Interviewer: The target is a DUF4286 family protein from Bacteroidota, with this sequence: MIIYNVTVKIDNSVHDEWLEWMKEVHIPDVMATGLFIDSKICKVVVDDDDGGTYSIQYTANSMDDYNKYQKEFAAKLQEEHTTKYKDKFVAFRTIMVVSKEFKL

The starting binder is a nanobody: QGQLVESGGGLVQPGGSLRLSCADAGSEISSYGSAWYRQAPGKERELVARINKFDLITYADFVKGRFTISRDNAKSTLYLQMNSLKPEDTAMYYCARENPEPYGPANYWGQGTRVTVSA

Here is the predicted structure of the unmutated complex.
């Protein structure tokens, strides 16, 4: 199992609009590819108050599914975000392999 | 940007069918994500169906194959074919189109069209 994590620091001036757009448009469009089985958007809790830092995590069943997403969809979806919020965000991406999952 | 105008709502018996239409005067229905939402009295507005710019379609779980979203790019019109209607489908149905601008709301919204399903 693969977690594709995108960390975004979004400027305060567009924070509310960006969060609405992420929840209603962008994350649903990523999920509609069928290559991720779930997603979470989380606000990172920090002591500063100069906007918002968010972690968006997408879970894929396999590296092959993630690689297909990168090949077929990622560039256009990332360009859409960049064009819409030019100069108002920074993003950092981490690809993680799930070693073990624990549930109660 | 352009106006979204829904039509096709009405009163229908359980098990009946309706087809909703949403005309986009700005002719941008095919360039951006488009969706149908509904809101019943006293409830939160909820997604019914979405078709994105890749023509990938998402349905809410409650649809269960009864509704079909589509669009006609030549007419700049979004459709929702609703079959096997149930009383719980009674709501205002809204068309939404993704706002491409960097600021402002995520969607542009129509005025809604009322669907009433009653015996």

Designer: Every structure and outcome here is a computed prediction, and none comes from measurement.

Interviewer: The first round pairs A106I and N107F in the binder's CDR3, numbering sequentially along each chain. A106 rests against the target's E20 and W21, while N107 grazes its E24 and V25. Tell me what the pair does to affinity.

Designer: It raises predicted affinity, so this variant becomes the parent for further mutations. I106 also reaches target E17, and F107 settles against E24 and V25. Binder N52 gains a hydrogen bond to target D29, and binder Y103 a backbone hydrogen bond to E17. Larger nonpolar side chains probably cover this helix better, though neither mutation can be credited alone.

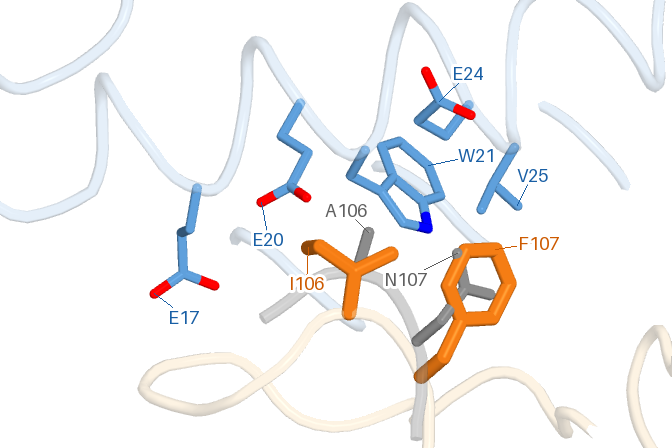
A106I and N107F are shown with old side chains in gray, new ones in orange, and target E17, E20, W21, E24 and V25 in blue. In every panel, a dashed line is a polar contact in that particular model; the description keeps to bonds found in a majority of the models.

Interviewer: Next is E98N in CDR3. The glutamate touches target V25 and lies near target D29 and E80. How does binding shift, if at all?

Designer: It shifts upward in the prediction, and E98N is kept. The asparagine only brushes V25 and E80. Binder R50 gains packing against V25, while binder N52 and K53 lose their hydrogen bond and salt bridge, respectively, to D29. Relief from charge repulsion likely outweighs those losses.

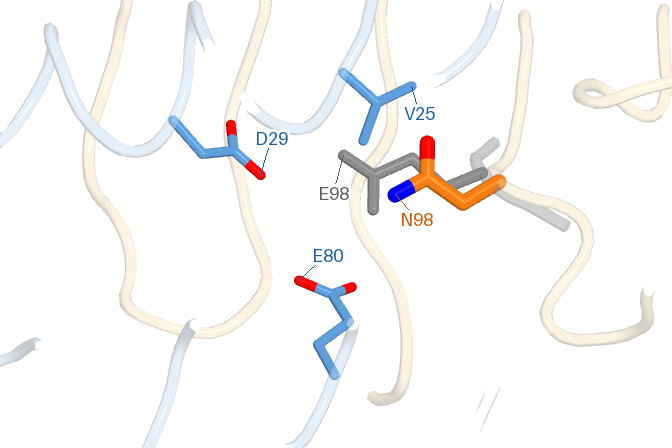
E98N is shown with target V25, D29 and E80.

Interviewer: In CDR2, N52 lies against target D29. Describe the binding consequence of N52D.

Designer: Decline, and a large predicted one. The variant cannot be placed reliably on the target. A likely cause is repulsion between the new carboxylate and D29.

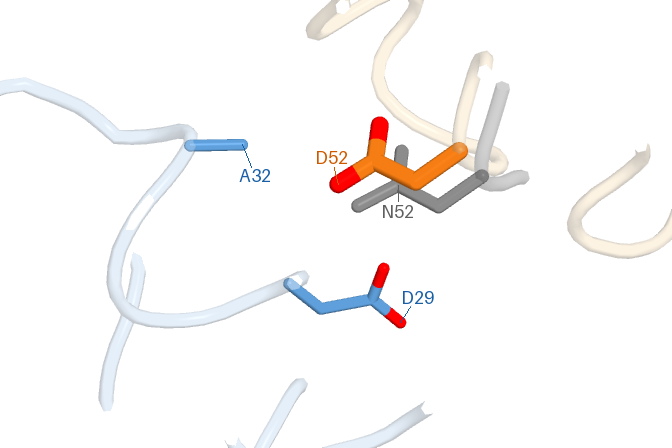
N52D is shown with target D29 and A32.

Interviewer: L56, also in CDR2, contacts target A32, T33 and F73. True or false: the L56T variant and the parent bind about equally?

Designer: False; the variant is predicted to bind worse, so leucine stays. Threonine keeps only the A32 contact and seems too short to span this largely nonpolar patch.

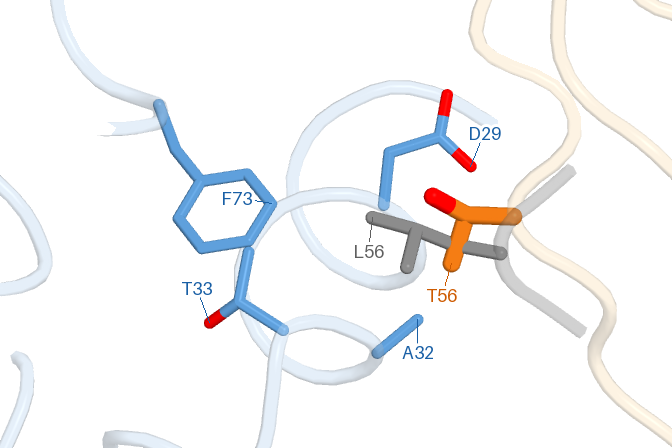
L56T is shown with target D29, A32, T33 and F73.

Interviewer: Now take N52P with N99P. Binder N52 touches target D29, and N99 in CDR3 has a backbone hydrogen bond to target K84. Does the pair strengthen the binder's hold?

Designer: No, predicted binding gets much weaker, and no dependable arrangement of the complex emerges. Proline restricts the backbone and lacks an amide hydrogen, so it could distort either loop, but the two effects cannot be separated.

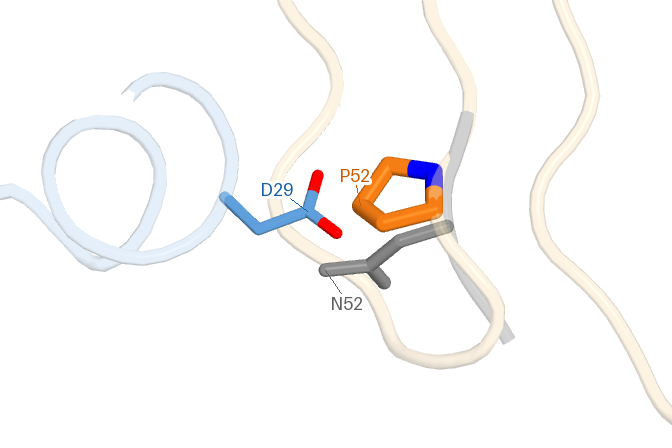
N52P is shown near target D29, with the variant laid onto the parent's pose.

Interviewer: Y103 in CDR3 touches target V14, with a hydrogen bond to target K88 and a backbone one to target E17. Would Y103H disrupt binding?

Designer: No, predicted binding looks about the same, and the parent keeps tyrosine. Histidine retains the E17 bond and meets target S13 instead of V14 and K88. That suggests the tyrosine's particular side-chain contacts are replaceable.

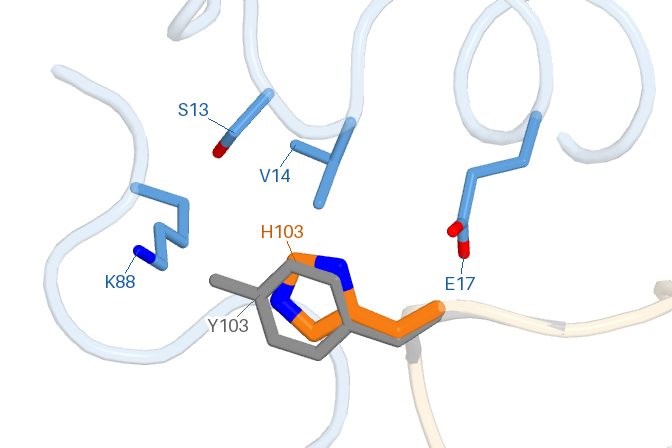
Y103H is shown with target S13, V14, E17 and K88.

Interviewer: Back at binder N52, which rests against target D29, tell me what N52S does to affinity.

Designer: It raises the computed affinity, and S52 joins the parent. Serine makes only glancing contact with D29, so the contacts don't explain the gain. Perhaps a small, neutral residue fits beside that acid without aspartate's charge or proline's rigidity.

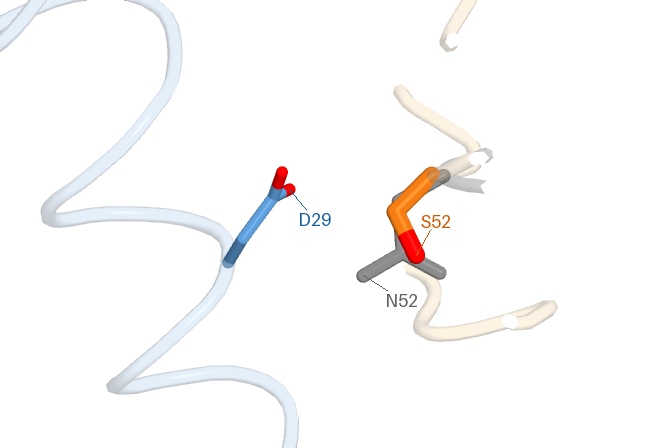
N52S is shown beside target D29.

Interviewer: Binder I106 sits against target E17, E20, W21 and E24. Can you tell me how binding shifts, if at all, with I106R?

Designer: It is predicted to shift sharply downward, with no trustworthy placement of the binder. Arginine might look suited to those glutamates, but their methylene groups and the W21 ring probably form a surface that prefers a compact hydrophobic partner.

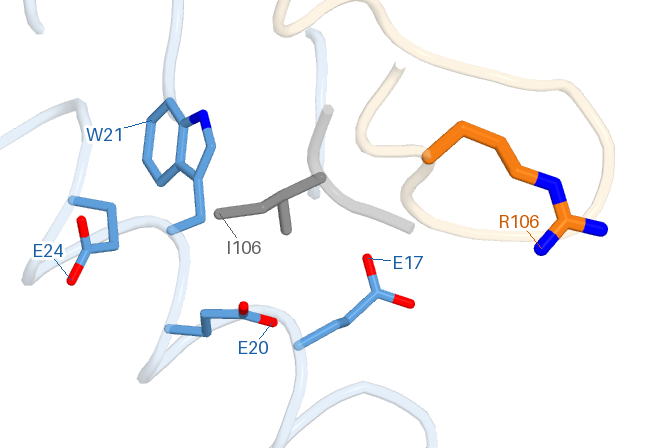
I106R is overlaid on the parent's pose beside target E17, E20, W21 and E24.

Interviewer: P100 in CDR3 only skims target K84. Sum up the binding consequence of P100W.

Designer: A steep predicted decline. The binder's position becomes uncertain, leaving no contacts to interpret. Since proline contributes so little direct contact, its value may lie in shaping the loop.

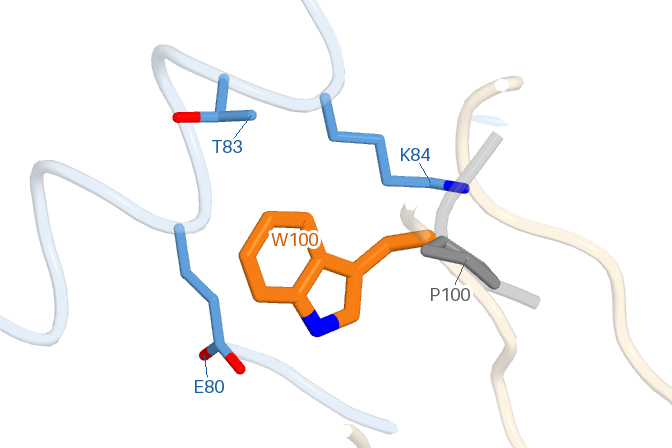
P100W is overlaid on the parent's pose beside target E80, T83 and K84.

Interviewer: This round combines Y103G and I106R. The tyrosine engages target S13, V14, E17 and K88, and the isoleucine covers target E17, E20, W21 and E24. Variant and parent bind about equally: true or false?

Designer: False; modelled binding is far worse, without a reliable bound structure. I106R alone already has such an effect, so this says little about glycine except that it offers no rescue.

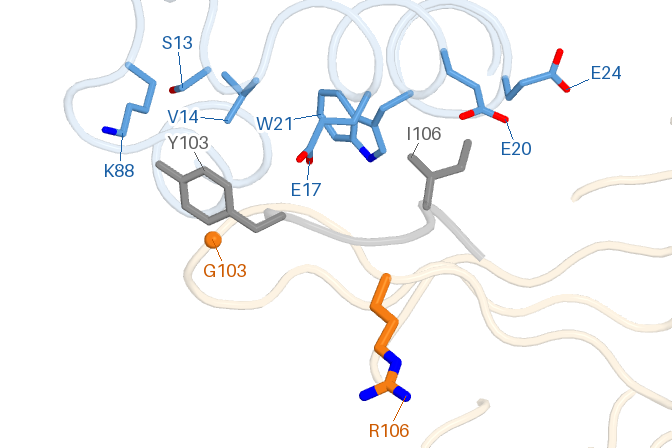
Y103G and I106R are overlaid on the parent's pose with target S13, V14, E17, E20, W21, E24 and K88.

Interviewer: I106Q puts a neutral amide where isoleucine meets target W21 and the neighboring glutamates. Does it strengthen the hold?

Designer: No, binding is expected to be much weaker, and the binder again finds no convincing position. Arginine's charge therefore seems not to be the whole problem; losing the hydrophobic fit could account for both results.

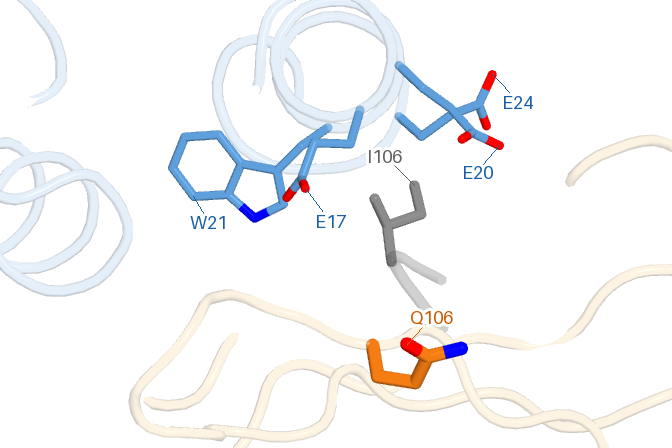
I106Q is overlaid on the parent's pose beside target E17, E20, W21 and E24.

Interviewer: Would I106D, replacing that same isoleucine against target E17, E20, W21 and E24, disrupt binding?

Designer: Yes, predicted binding is badly disrupted. Aspartate still touches E17 and W21 and hydrogen bonds to the W21 backbone, but gives up E20 and E24. Binder R50 gains a hydrogen bond to the E24 backbone, while binder Y103 leans on target K88 and loses its backbone bond to E17. The new contacts apparently cannot pay for placing an acid among acids.

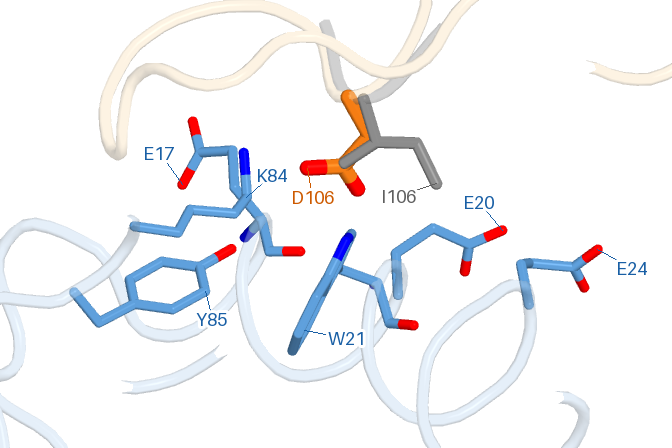
I106D is shown with target E17, E20, W21, E24, K84 and Y85.

Interviewer: Now consider R50H with P102Y. R50 in CDR2 touches target V25 and forms a salt bridge with target D29, while P102 in CDR3 rests on target Y85. What does the pair do to affinity?

Designer: It greatly lowers predicted affinity, and the geometry of the complex is unresolved. Histidine, shorter and mostly neutral, would probably forfeit the salt bridge, while tyrosine could crowd or reshape CDR3. Either or both may be responsible.

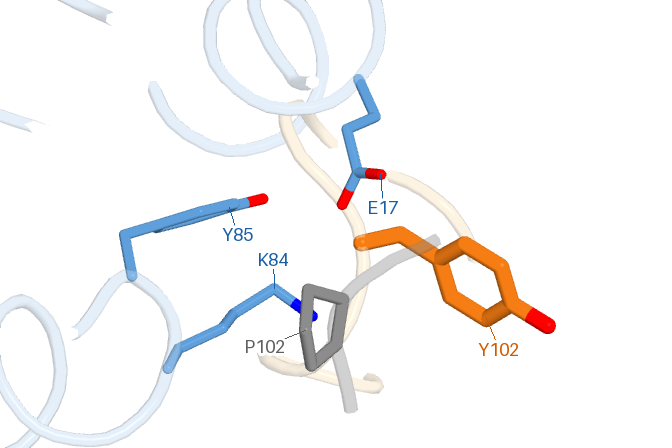
P102Y is overlaid on the parent's pose beside target E17, K84 and Y85.

Interviewer: How does binding shift, if at all, when I106P replaces the isoleucine covering target E17, E20, W21 and E24?

Designer: It shifts far downward in the prediction. Proline reaches only E20, and binder Y103 loses its backbone bond to E17, although binder R50 gains a hydrogen bond to the E24 backbone. Being nonpolar seems insufficient here, with reach and backbone shape probably mattering too.

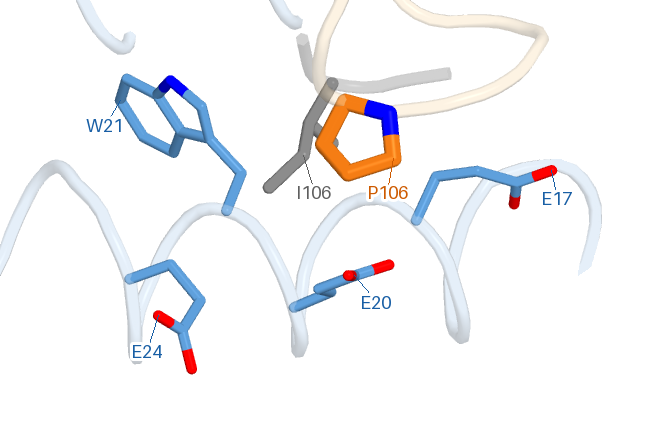
I106P is shown with target E17, E20, W21 and E24.

Interviewer: Next come L56F and I106L together. Binder L56 meets target A32, T33 and F73, and I106 meets target E17, E20, W21 and E24. What is the binding consequence?

Designer: Decline, predicted to be large. F56 trades A32 for target L77, and L106 loses E17. E24 also loses packing from binder F107 and a hydrogen bond from the binder's framework Y37. New hydrogen bonds join binder R50 to the E24 backbone and binder Y103 to target S13. Both mutations stay hydrophobic, which points to shape, though neither can be singled out.

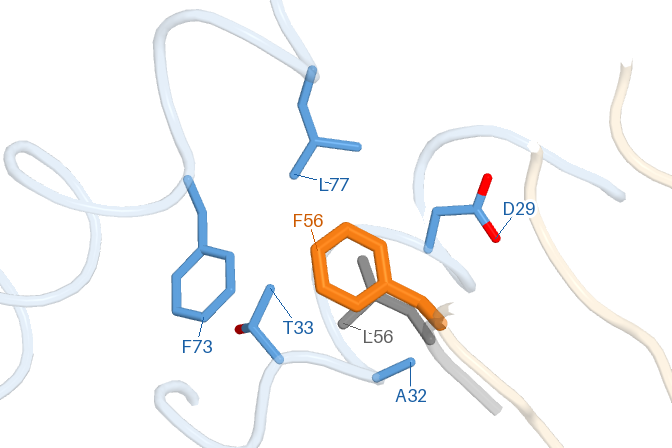
L56F is shown with target D29, A32, T33, F73 and L77.

Interviewer: P100I replaces the binder proline that lightly brushes target K84. Suppose I claim this variant and the parent bind about equally. True or false?

Designer: False; it is computed to bind far worse. Isoleucine contacts target K9, outside the parent's site, suggesting that the binder has moved. As with tryptophan, removing proline may cost CDR3 its shape.

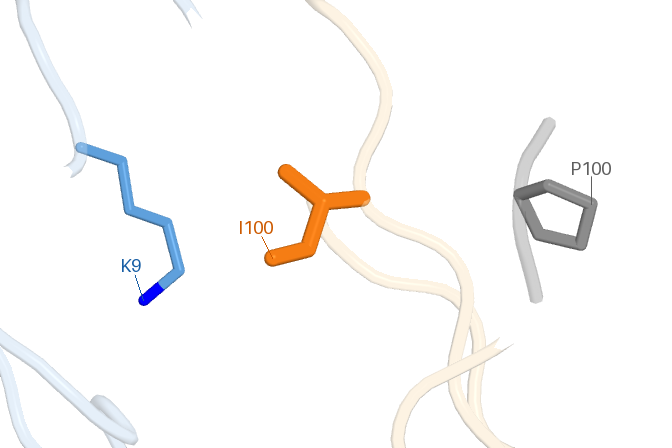
P100I is shown near target K9, with the parent laid onto the variant's pose.

Interviewer: Binder F107 lies across target E24 and V25. Does F107L strengthen the hold?

Designer: No, predicted binding gets weaker, so phenylalanine stays. Leucine only grazes V25, and binder N98 loses its packing against that residue. The broad aromatic ring likely covers this part of the helix better.

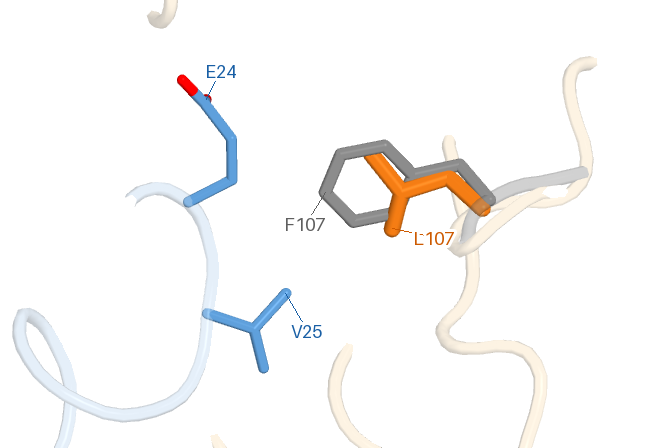
F107L is shown with target E24 and V25.

Interviewer: Which design comes out best overall?

Designer: The one carrying N52S, E98N, A106I and N107F. It is predicted to bind far better than the starting nanobody, with a confidently modelled interface. Its sequence is: QGQLVESGGGLVQPGGSLRLSCADAGSEISSYGSAWYRQAPGKERELVARISKFDLITYADFVKGRFTISRDNAKSTLYLQMNSLKPEDTAMYYCARNNPEPYGPIFYWGQGTRVTVSA

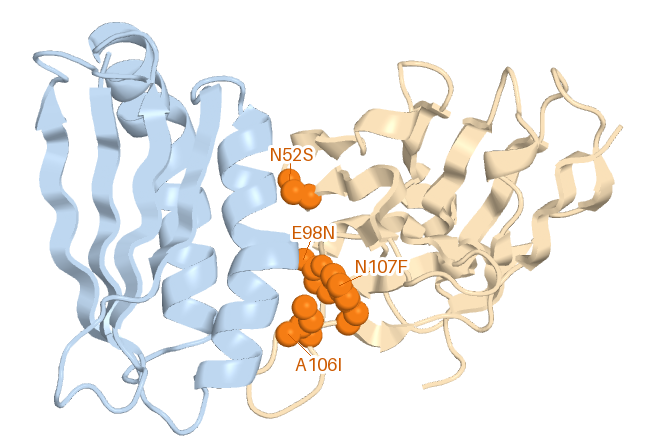
The whole final complex is shown with the target in pale blue, the binder in pale orange, and side chains that differ from the start as orange spheres.

Interviewer: What does this target want from a binder?

Designer: The predictions favor well-fitted hydrophobic side chains on an acidic, mostly helical surface. That means isoleucine at binder position 106 against target W21 and its surrounding glutamates, phenylalanine at 107 over target E24 and V25, and leucine at 56 across target A32, T33 and F73.

Around target D29, they favor a small, neutral serine at binder position 52 and an uncharged asparagine at 98. Binder R50 supplies a salt bridge there, though its contribution is never isolated. They also favor keeping binder P100, which may shape the loop so that its neighbors N99 and E101 make backbone hydrogen bonds to target K84. Binder position 103 is more forgiving, accepting tyrosine or histidine.

The predictions argue against acids at binder positions 52, 98 and 106, arginine, glutamine or proline at 106, and smaller side chains at 56 or 107.